User: The target is a putative TetR family transcriptional regulator from Gammaproteobacteria.

Target sequence: MRDAEQTRQKILEISADEIHKHGFTATSLSAILQRCKVSKGALYHHFPNKMELGYAVFEEIYTPMFLALWQPAVEVDDPIAGLSEFFKLMSTESSCEEVVCGCPLNNLCQEMSAIDEGFRLRILNMQQQLNQLIAINLQRVSAQLRPDIDFSQVAYFIVASFHGSSSLSKSSQNKELFSKVINELCQYIANLRNG

Starting nanobody, numbered sequentially rather than by an antibody scheme: QVQLVESGGGLVQPGGRLRLSCAASGFPFVFLKMQWYRQSPGTERELVAAIGRGPGVTDYGDSVKGRFTISRDNAKTTVYLEMNSLKPEDTATYYCSADTFFFEYWGRGTQVTVSS

Folding the sequences together gives this model.
């Protein structure tokens, strides 16, 4: 990896951590520069301003990682079982950082959607990508599911329930309330099966 | 999902060196923050070294700074811990872990024993 690309990736990773911990608005460019040990000129060479840095973090770090997290849960022979196992793991195996700081995507959705059009559109696009990922894989096994399921609507419900549960984890600083909602979500998902 | 397999542990004399490896699978490696922890019987697990998703983002426990080096090879989906100037105090089970913002995954560990 070349020096310029290494510097850019370092800025992105450190910025992703700072934004996750503090939120976008409260994240300081000077704190990022200090942690990266790069000059102001080097940062501005890659990112003309804080907003462009935030968009890059969202598009290049958060979105692809979030989609990669969900992909193996649904791209399996039985996505109903896959989703249930994924949510059970979220209840028991989540990182300390996720419990304390919450879901970085949900956090930005709540902070920035009413404030910045650039973030709003990027967040909506990510939500649509995740919806399609879940819906397509549920539809792939539709013969095993109840008739007349609107797969896009179900996918939005699943994601909304997860985000709400993540908000409960953040406010309570533990997974107890998260797990209660996830238990109901897993029951809902199981009830998609015919029979 | 993520599977982590450590190797390279063993018995070594004080002042010796070892290289630990941790092979990762089940998630795109470029998105994993990778870490080495260690634990001796009767103690809490402690961070030894961490490496971020990007190059040059490393951190080390105070007791190993200057002696241990963490690195990653994205093509081999493997993280390494190069251990030099080993001391009896470094005797422990060494665990690889991976972090995705959402999940923290752990390997089964590999034993390092430093004794004459």
């Amino acid at each position: 990896m070349r020096d310029a690309e290494q510097t850019r990736q370092k800025i992105l990773e450190i910025s992703a951590d700072e934004i996750h911990k503090h939120g976008f608005t409260a994240t300081s460019l000077s704190a990022i520069l200090q942690r990266c040990k790069v000059s102001k000129g080097a940062l501005y060479h890659h990112f003309p301003n804080k907003m462009e840095l935030g968009y890059a973090v969202f598009e290049e770090i958060y979105t692809p990682m979030f989609l990669a997290l969900w992909q193996p849960a649904v791209e399996v022979d039985d996505p109903i079982a896959g989703l249930s196992e994924f949510f059970k793991l979220m209840s028991t195996e989540s990182s300390c950082e996720e419990v304390v700081c919450g879901c970085p995507l949900n956090n930005l959705c709540q902070e920035m959607s009413a404030i910045d059009e650039g973030f709003r559109l990027r967040i909506l696009n990510m939500q649509q990508q995740l919806n399609q990922l879940i819906a397509i894989n549920l539809q792939r096994v539709s013969a095993q599911l109840r008739p007349d399921i609107d797969f896009s609507q179900v996918a939005y419900f699943i994601v909304a329930s997860f985000h709400g549960s993540s908000s409960l984890s953040k406010s309570s600083q533990n997974k107890e309330l998260f797990s209660k909602v996830i238990n109901e979500l897993c029951q809902y998902i199981a009830n998609l099966r015919n029979g | 999902q993520v599977q982590l397999v450590e190797s390279g542990g063993g018995l070594v004399q004080p002042g010796g060196r070892l290289r630990l490896s941790c092979a990762a699978s089940g998630f795109p490696f470029v998105f994993l923050k990778m870490q080495w922890y260690r634990q001796s019987p009767g103690t809490e697990r402690e961070l030894v070294a961490a490496i971020g998703r990007g190059p040059g983002v490393t951190d080390y426990g105070d007791s190993v700074k200057g002696r241990f080096t963490i690195s990653r090879d994205n093509a081999k989906t493997t993280v390494y811990l190069e251990m030099n100037s080993l001391k009896p105090e470094d005797t422990a089970t060494y665990y690889c872990s991976a972090d995705t913002f959402f999940f923290e995954y752990w390997g089964r560990g590999t034993q390092v024993t430093v004794s004459s």

All structures and outcomes here are computed predictions, not laboratory measurements.

Does the F27T, F102H mutant compromise recognition of the target?

Model: Binder Phe27 in CDR1 rests on target Ala68 and Leu69, while Phe102 in CDR3 meets target Phe66, Leu69, Met90, Cys103 and Pro104. Yes, predicted recognition suffers, so the starting design remains the baseline. The mutant has no reliable pose. Lost hydrophobic contact is a plausible cause, at either position.

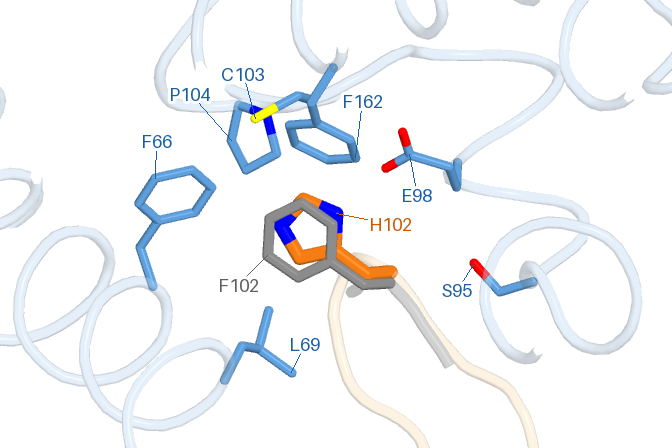
F102H, with the old side chain gray, the new one orange, and target residues including Phe66, Leu69 and Pro104 blue. Throughout, dashed lines are the polar contacts of just the one model drawn; the text counts only contacts that most of the models share.

User: Is the binder improved by F31Y and G56Y?

Model: Binder Phe31 lies against target Pro64, Met65 and Ala68, and Gly56 in CDR2 only grazes target Lys10. It appears so: predicted binding improves greatly, making this the baseline. The pose shifts. Tyr31 keeps the same partners, while Tyr56 covers target Gln9, Lys10, Glu13 and Ile14 and hydrogen-bonds to Glu13 through its backbone. Laying a ring along that helix probably helps, though the two changes are not separated.

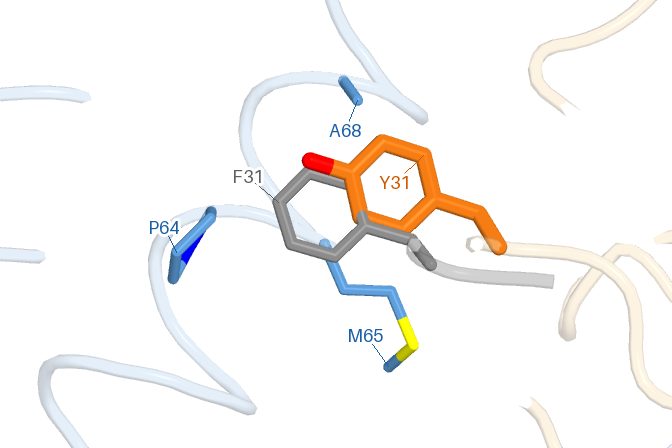
F31Y beside target Pro64, Met65 and Ala68.

User: In what direction, if any, would T100V move binding?

Model: Binder Thr100 scarcely reaches target Leu69. Predicted binding moves upward, and the change joins the baseline. Val100 settles against Leu69, and binder Phe27 regains contact with target Ala68. A methyl in place of a hydroxyl likely suits the nonpolar leucine.

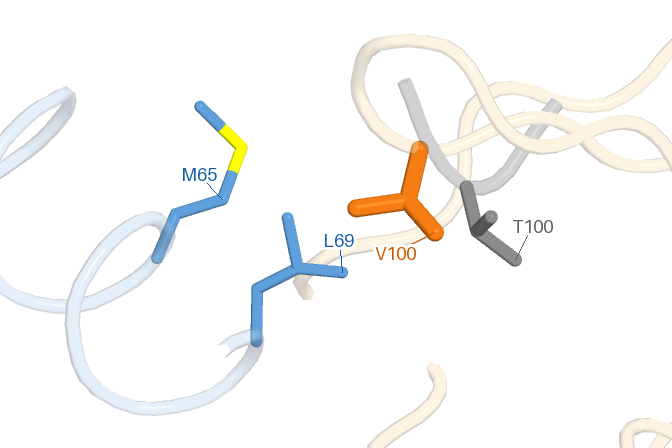
T100V near target Met65 and Leu69.

User: Is the G52K, P55G mutant a better binder than the baseline?

Model: Binder Gly52 and Pro55 only brush target Glu13. Yes, it is predicted to be better, and both changes carry forward. Lys52 forms salt bridges with target Asp17 and Glu97, while Gly55 makes little contact. Charge pairing is the likely benefit, although glycine's flexibility may contribute.

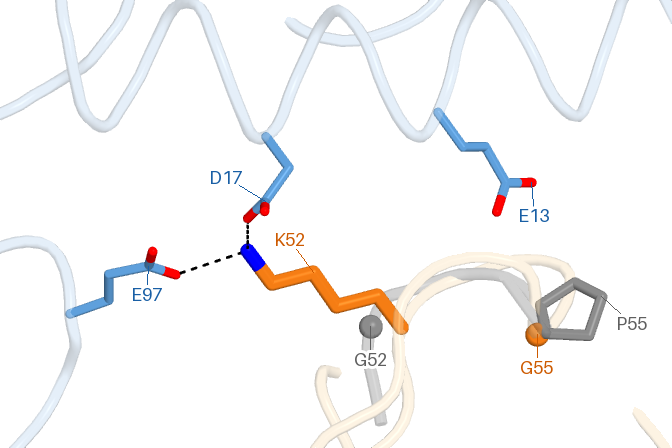
G52K and P55G with target Glu13, Asp17 and Glu97.

User: Do K52Y and F102H reduce affinity?

Model: Binder Lys52 bridges those two acids, and Phe102 now sits among target Met90, Glu98, Val99, Phe162, Ser166, Lys175 and Phe178. Yes, predicted affinity falls sharply, so neither is kept. Tyr52 hydrogen-bonds to target Asp17 and Arg35 but cannot form salt bridges. His102 hydrogen-bonds to target Glu98 but loses Val99 and Phe178, among others. Both lost charge and poorer nonpolar packing could matter.

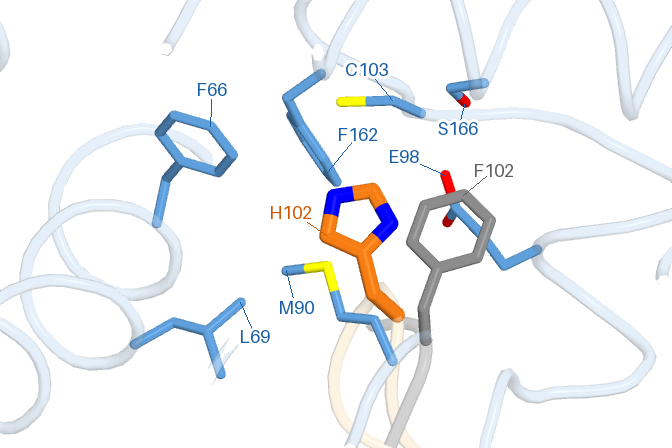
F102H amid target Met90, Glu98, Cys103 and Phe162.

User: Do Y56G and F101Y compromise recognition?

Model: Binder Tyr56 covers the target helix around Lys10, and Phe101 contacts a patch including target Met65, Phe66, Leu69 and Pro104. Yes, predicted recognition is badly compromised, and the baseline stands. No dependable pose emerges. Removing the ring at 56 may be costly, as may burying a hydroxyl at 101.

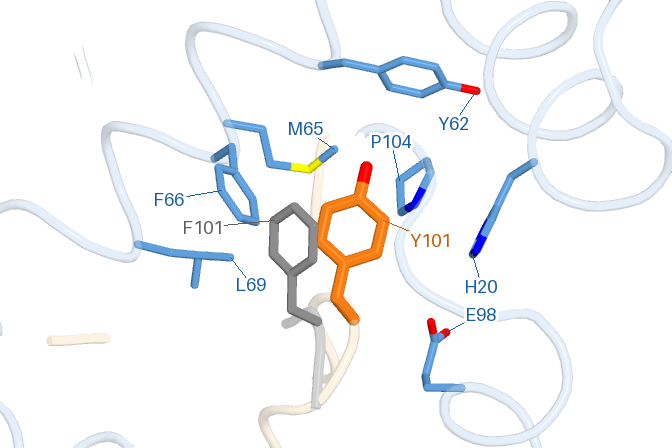
F101Y with target Met65, Phe66, Leu69 and Pro104.

User: Is the binder improved by F103Y and E104S?

Model: Binder Phe103 touches target Leu69, Phe86, Leu89 and Met90, while Glu104 touches target Ser94 and hydrogen-bonds to Ser95. It appears not; predicted binding is about the same, and the baseline stays. Tyr103 meets target Leu89 and Thr92, and Ser104 makes only faint contact. A new backbone hydrogen bond from binder Phe102 to target Ser94 may offset the losses.

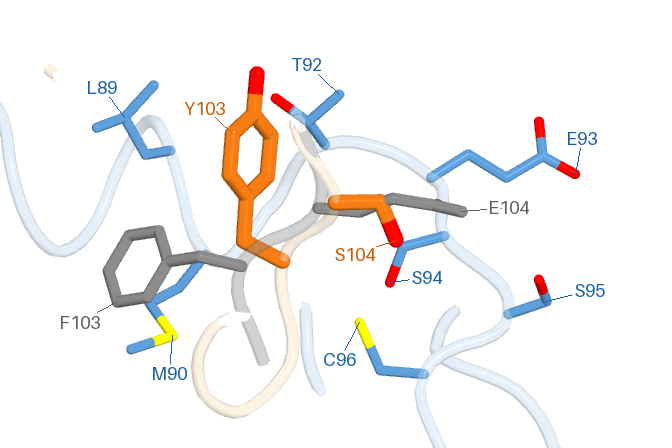
F103Y and E104S near target Leu89, Thr92, Ser94 and Ser95.

User: Which way, if any, would G55S and F101M move binding?

Model: Binder Gly55 grazes target Glu13, and Phe101 covers the patch around target Phe66. Predicted binding moves steeply downward, so both are dropped. Ser55 adds no contact, and Met101 keeps most of the patch but loses target Glu98 and Leu105. Binder Arg53 and Gly54 also lose hold of target Glu13, so a disturbed CDR2 loop may be responsible.

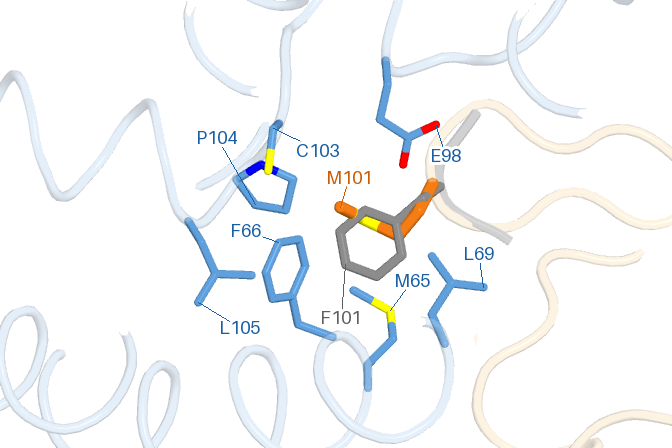
F101M against target Met65, Phe66, Leu69 and Leu105.

User: Does the Y31M, E104Y mutant bind better than the baseline?

Model: Binder Tyr31 rests on target Pro64, Met65 and Ala68, and Glu104 hydrogen-bonds to target Ser95. No, it is predicted to be a poorer binder and is set aside. Met31 keeps the same neighbors, while Tyr104 trades the hydrogen bonds for contact with target Glu93, Ser95 and Cys96. Binder Lys33 loses its salt bridge to target Glu97, which may contribute.

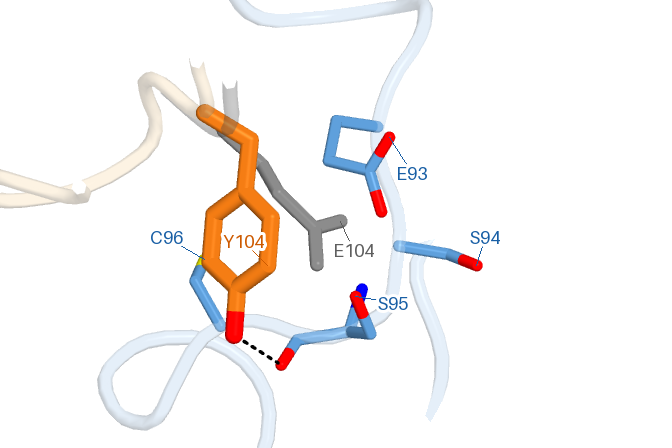
E104Y beside target Glu93, Ser94, Ser95 and Cys96.

User: Does F101Q reduce affinity?

Model: Binder Phe101 contacts target Met65, Phe66, Leu69, Glu98, Cys103, Pro104 and Leu105. No, predicted affinity stays about level, and the baseline is unchanged. Gln101 retains only Met65 and Leu69, but binder Tyr56 and Val57 gain backbone hydrogen bonds to target Glu13, perhaps compensating. Despite its broad contact, this ring seems dispensable.

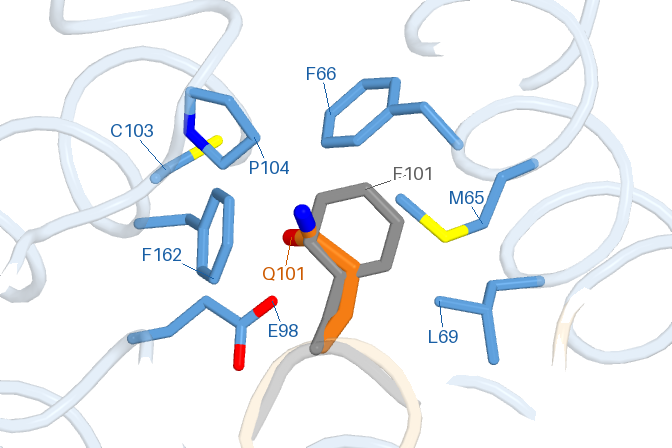
F101Q with target Met65, Phe66, Leu69 and Pro104.

User: Do Y56G and E104S compromise recognition?

Model: Binder Tyr56 lies along target Gln9, Lys10, Glu13 and Ile14, and Glu104 holds target Ser95. Yes, modelled recognition suffers severely, and the mutant is discarded. The pose shifts, Gly56 has no stable contact, and Ser104 pairs backbones with target Glu93. Since E104S is tolerated alongside F103Y, the missing tyrosine is the likelier cause.

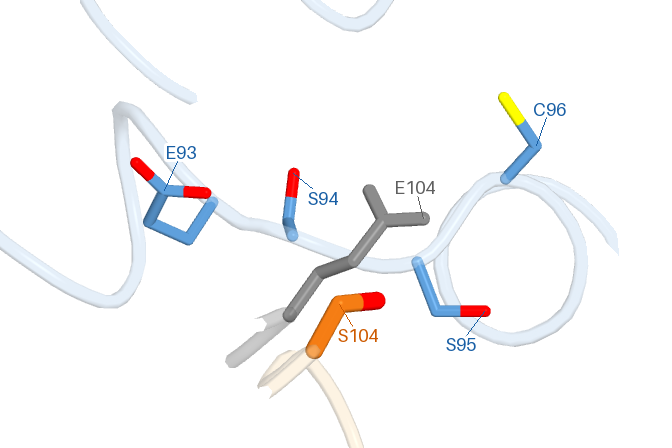
E104S near target Glu93, Ser94, Ser95 and Cys96.

User: Is the binder improved by F102S?

Model: Binder Phe102 occupies the pocket lined by target Met90, Val99, Phe162 and Phe178. It appears not; predicted binding worsens greatly, so phenylalanine stays. Ser102 keeps only Met90 and makes a backbone hydrogen bond with target Ser94. This single change suggests that a small polar side chain leaves an important pocket unfilled.

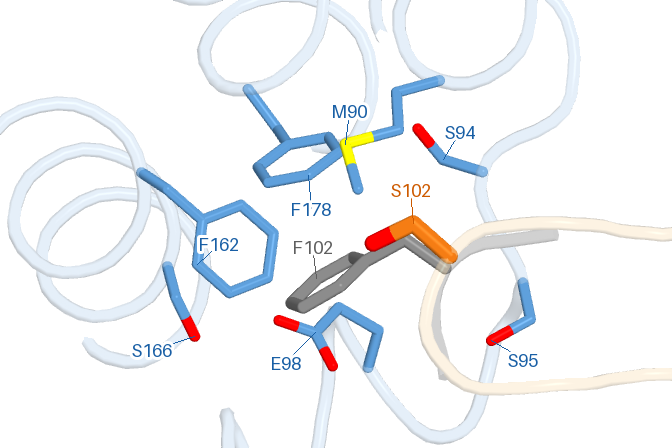
F102S among target Met90, Ser94, Phe162 and Phe178.

User: In what direction, if any, would F27Q and K52Y move binding?

Model: Binder Phe27 touches target Ala68 and Leu69, and Lys52 pairs with target Asp17 and Glu97. The predicted move is far downward, and the baseline holds. Gln27 hardly reaches Leu69, and Tyr52 merely leans on Asp17. Hydrophobic contact and salt bridges disappear together, so either loss could explain it.

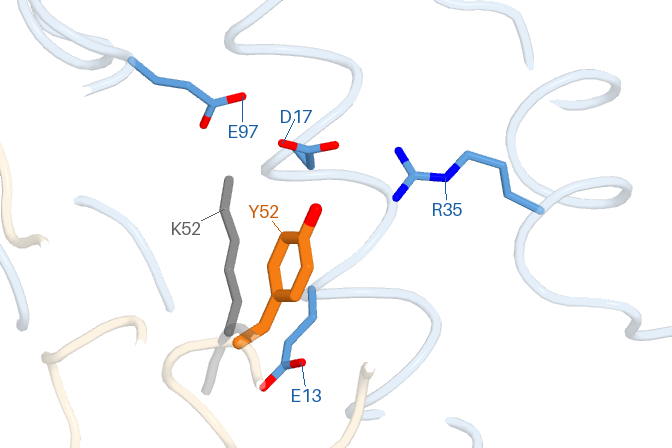
K52Y with target Glu13, Asp17, Arg35 and Glu97.

User: Is the V57I, E104S mutant a better binder than the baseline?

Model: Binder Val57 contacts target Ile14 and Asp17, and Glu104 bonds to target Ser95. No, they are predicted to be on par, so the baseline remains. Ile57 keeps its partners and adds packing and a backbone hydrogen bond to target Glu13, while Ser104 gives up the Ser95 bonds. The effects may be small or may cancel.

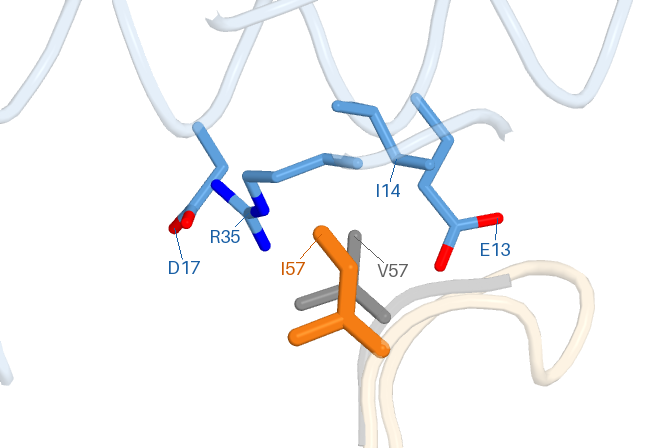
V57I beside target Glu13, Ile14 and Asp17.

User: Do Y31W and F102K reduce affinity?

Model: Binder Tyr31 sits on target Pro64, Met65 and Ala68, and Phe102 fills the pocket by target Phe162. Yes, computed affinity drops heavily, and neither is retained. Trp31 exchanges Ala68 for target Ile61, while Lys102 touches only target Met90, Cys96 and Phe178. A charge in that largely nonpolar pocket is probably costly, though tryptophan may share the blame.

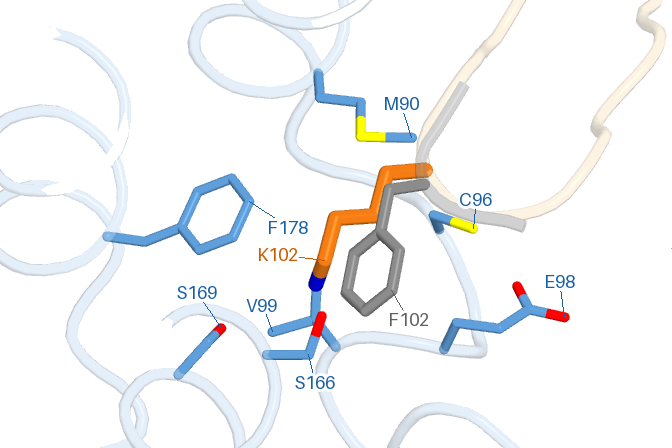
F102K amid target Met90, Cys96, Val99 and Phe178.

User: Do G55D and F102W compromise recognition?

Model: Binder Gly55 lies near target Glu13, and Phe102 nestles against target Met90, Phe162 and Phe178. Yes, predicted recognition is much poorer, so the baseline is kept. No trustworthy pose shows why. Aspartate might repel Glu13, or tryptophan might overfill the pocket.

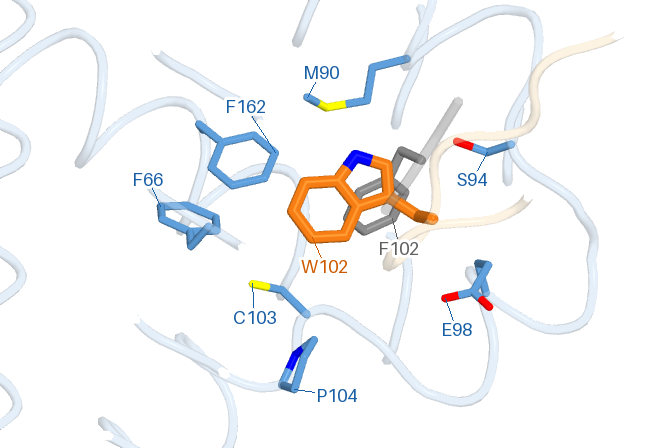
F102W with target Phe66, Met90, Glu98 and Phe162.

User: Is the binder improved by Y31R?

Model: Binder Tyr31 covers target Pro64, Met65 and Ala68. It appears not; predicted binding is far weaker, and tyrosine stays. Arg31 loses Ala68, and the salt bridge between binder Lys33 and target Glu97 disappears. This nonpolar helix surface probably suits a flat ring better than a flexible, charged chain.

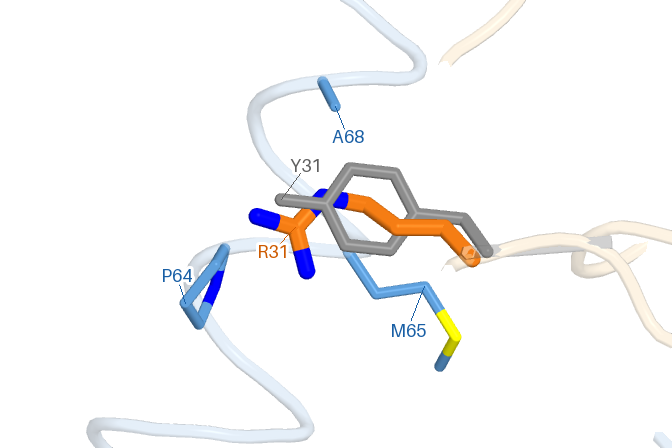
Y31R against target Pro64, Met65 and Ala68.

User: Which way, if any, would F27I and Y56Q move binding?

Model: Binder Phe27 meets target Ala68 and Leu69, and Tyr56 spans target Gln9, Lys10, Glu13 and Ile14. Predicted binding moves sharply downward, and neither change is adopted. The mutant cannot be placed reliably, so its contacts are unknown. The smaller side chains may fail to replace the rings' broad surfaces.

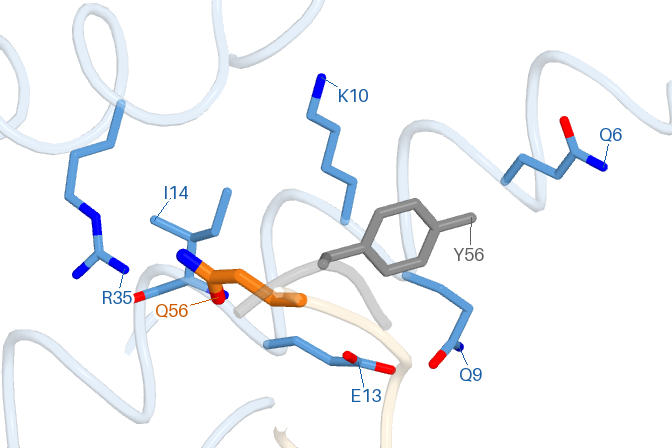
Y56Q laid onto the baseline's pose, near target Gln9, Lys10, Glu13 and Ile14.

User: Which design is best overall, and what does this target want from a binder?

Model: The best carries F31Y, G52K, P55G, G56Y and T100V. It is predicted to bind far better than the start, with a confidently modelled interface.

Final sequence: QVQLVESGGGLVQPGGRLRLSCAASGFPFVYLKMQWYRQSPGTERELVAAIKRGGYVTDYGDSVKGRFTISRDNAKTTVYLEMNSLKPEDTATYYCSADVFFFEYWGRGTQVTVSS

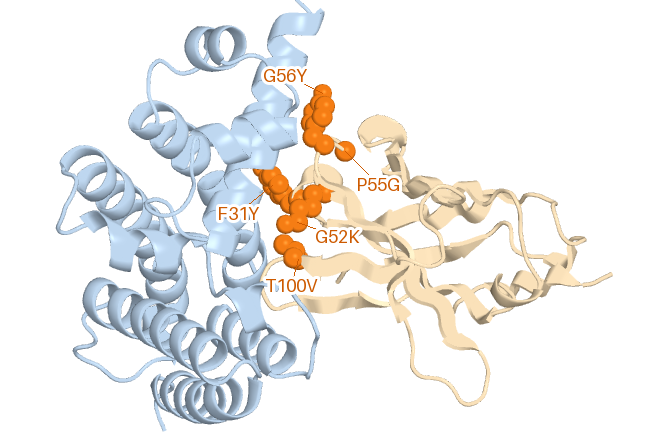
The final complex, with the target pale blue, the binder pale orange, and side chains that differ from the start as orange spheres.

The predictions favor aromatic packing supported by charge pairing. Single changes give the clearest support to binder Phe102 in the pocket of target Met90, Phe162 and Phe178, Tyr31 on target Pro64, Met65 and Ala68, and Val100 against target Leu69. Paired changes also point to binder Tyr56 along the helix around target Lys10, Lys52 between target Asp17 and Glu97, and Phe27 on target Ala68 and Leu69.

The binder has more latitude elsewhere: Gln101 is tolerated, as is Ser104 with either Ile57 or Tyr103. The predictions disfavor serine at 102 and arginine at 31. With less certainty about individual blame, they also disfavor histidine, lysine or tryptophan at 102, serine or aspartate at 55, losing the charge at 52, and removing the rings at 27 and 56.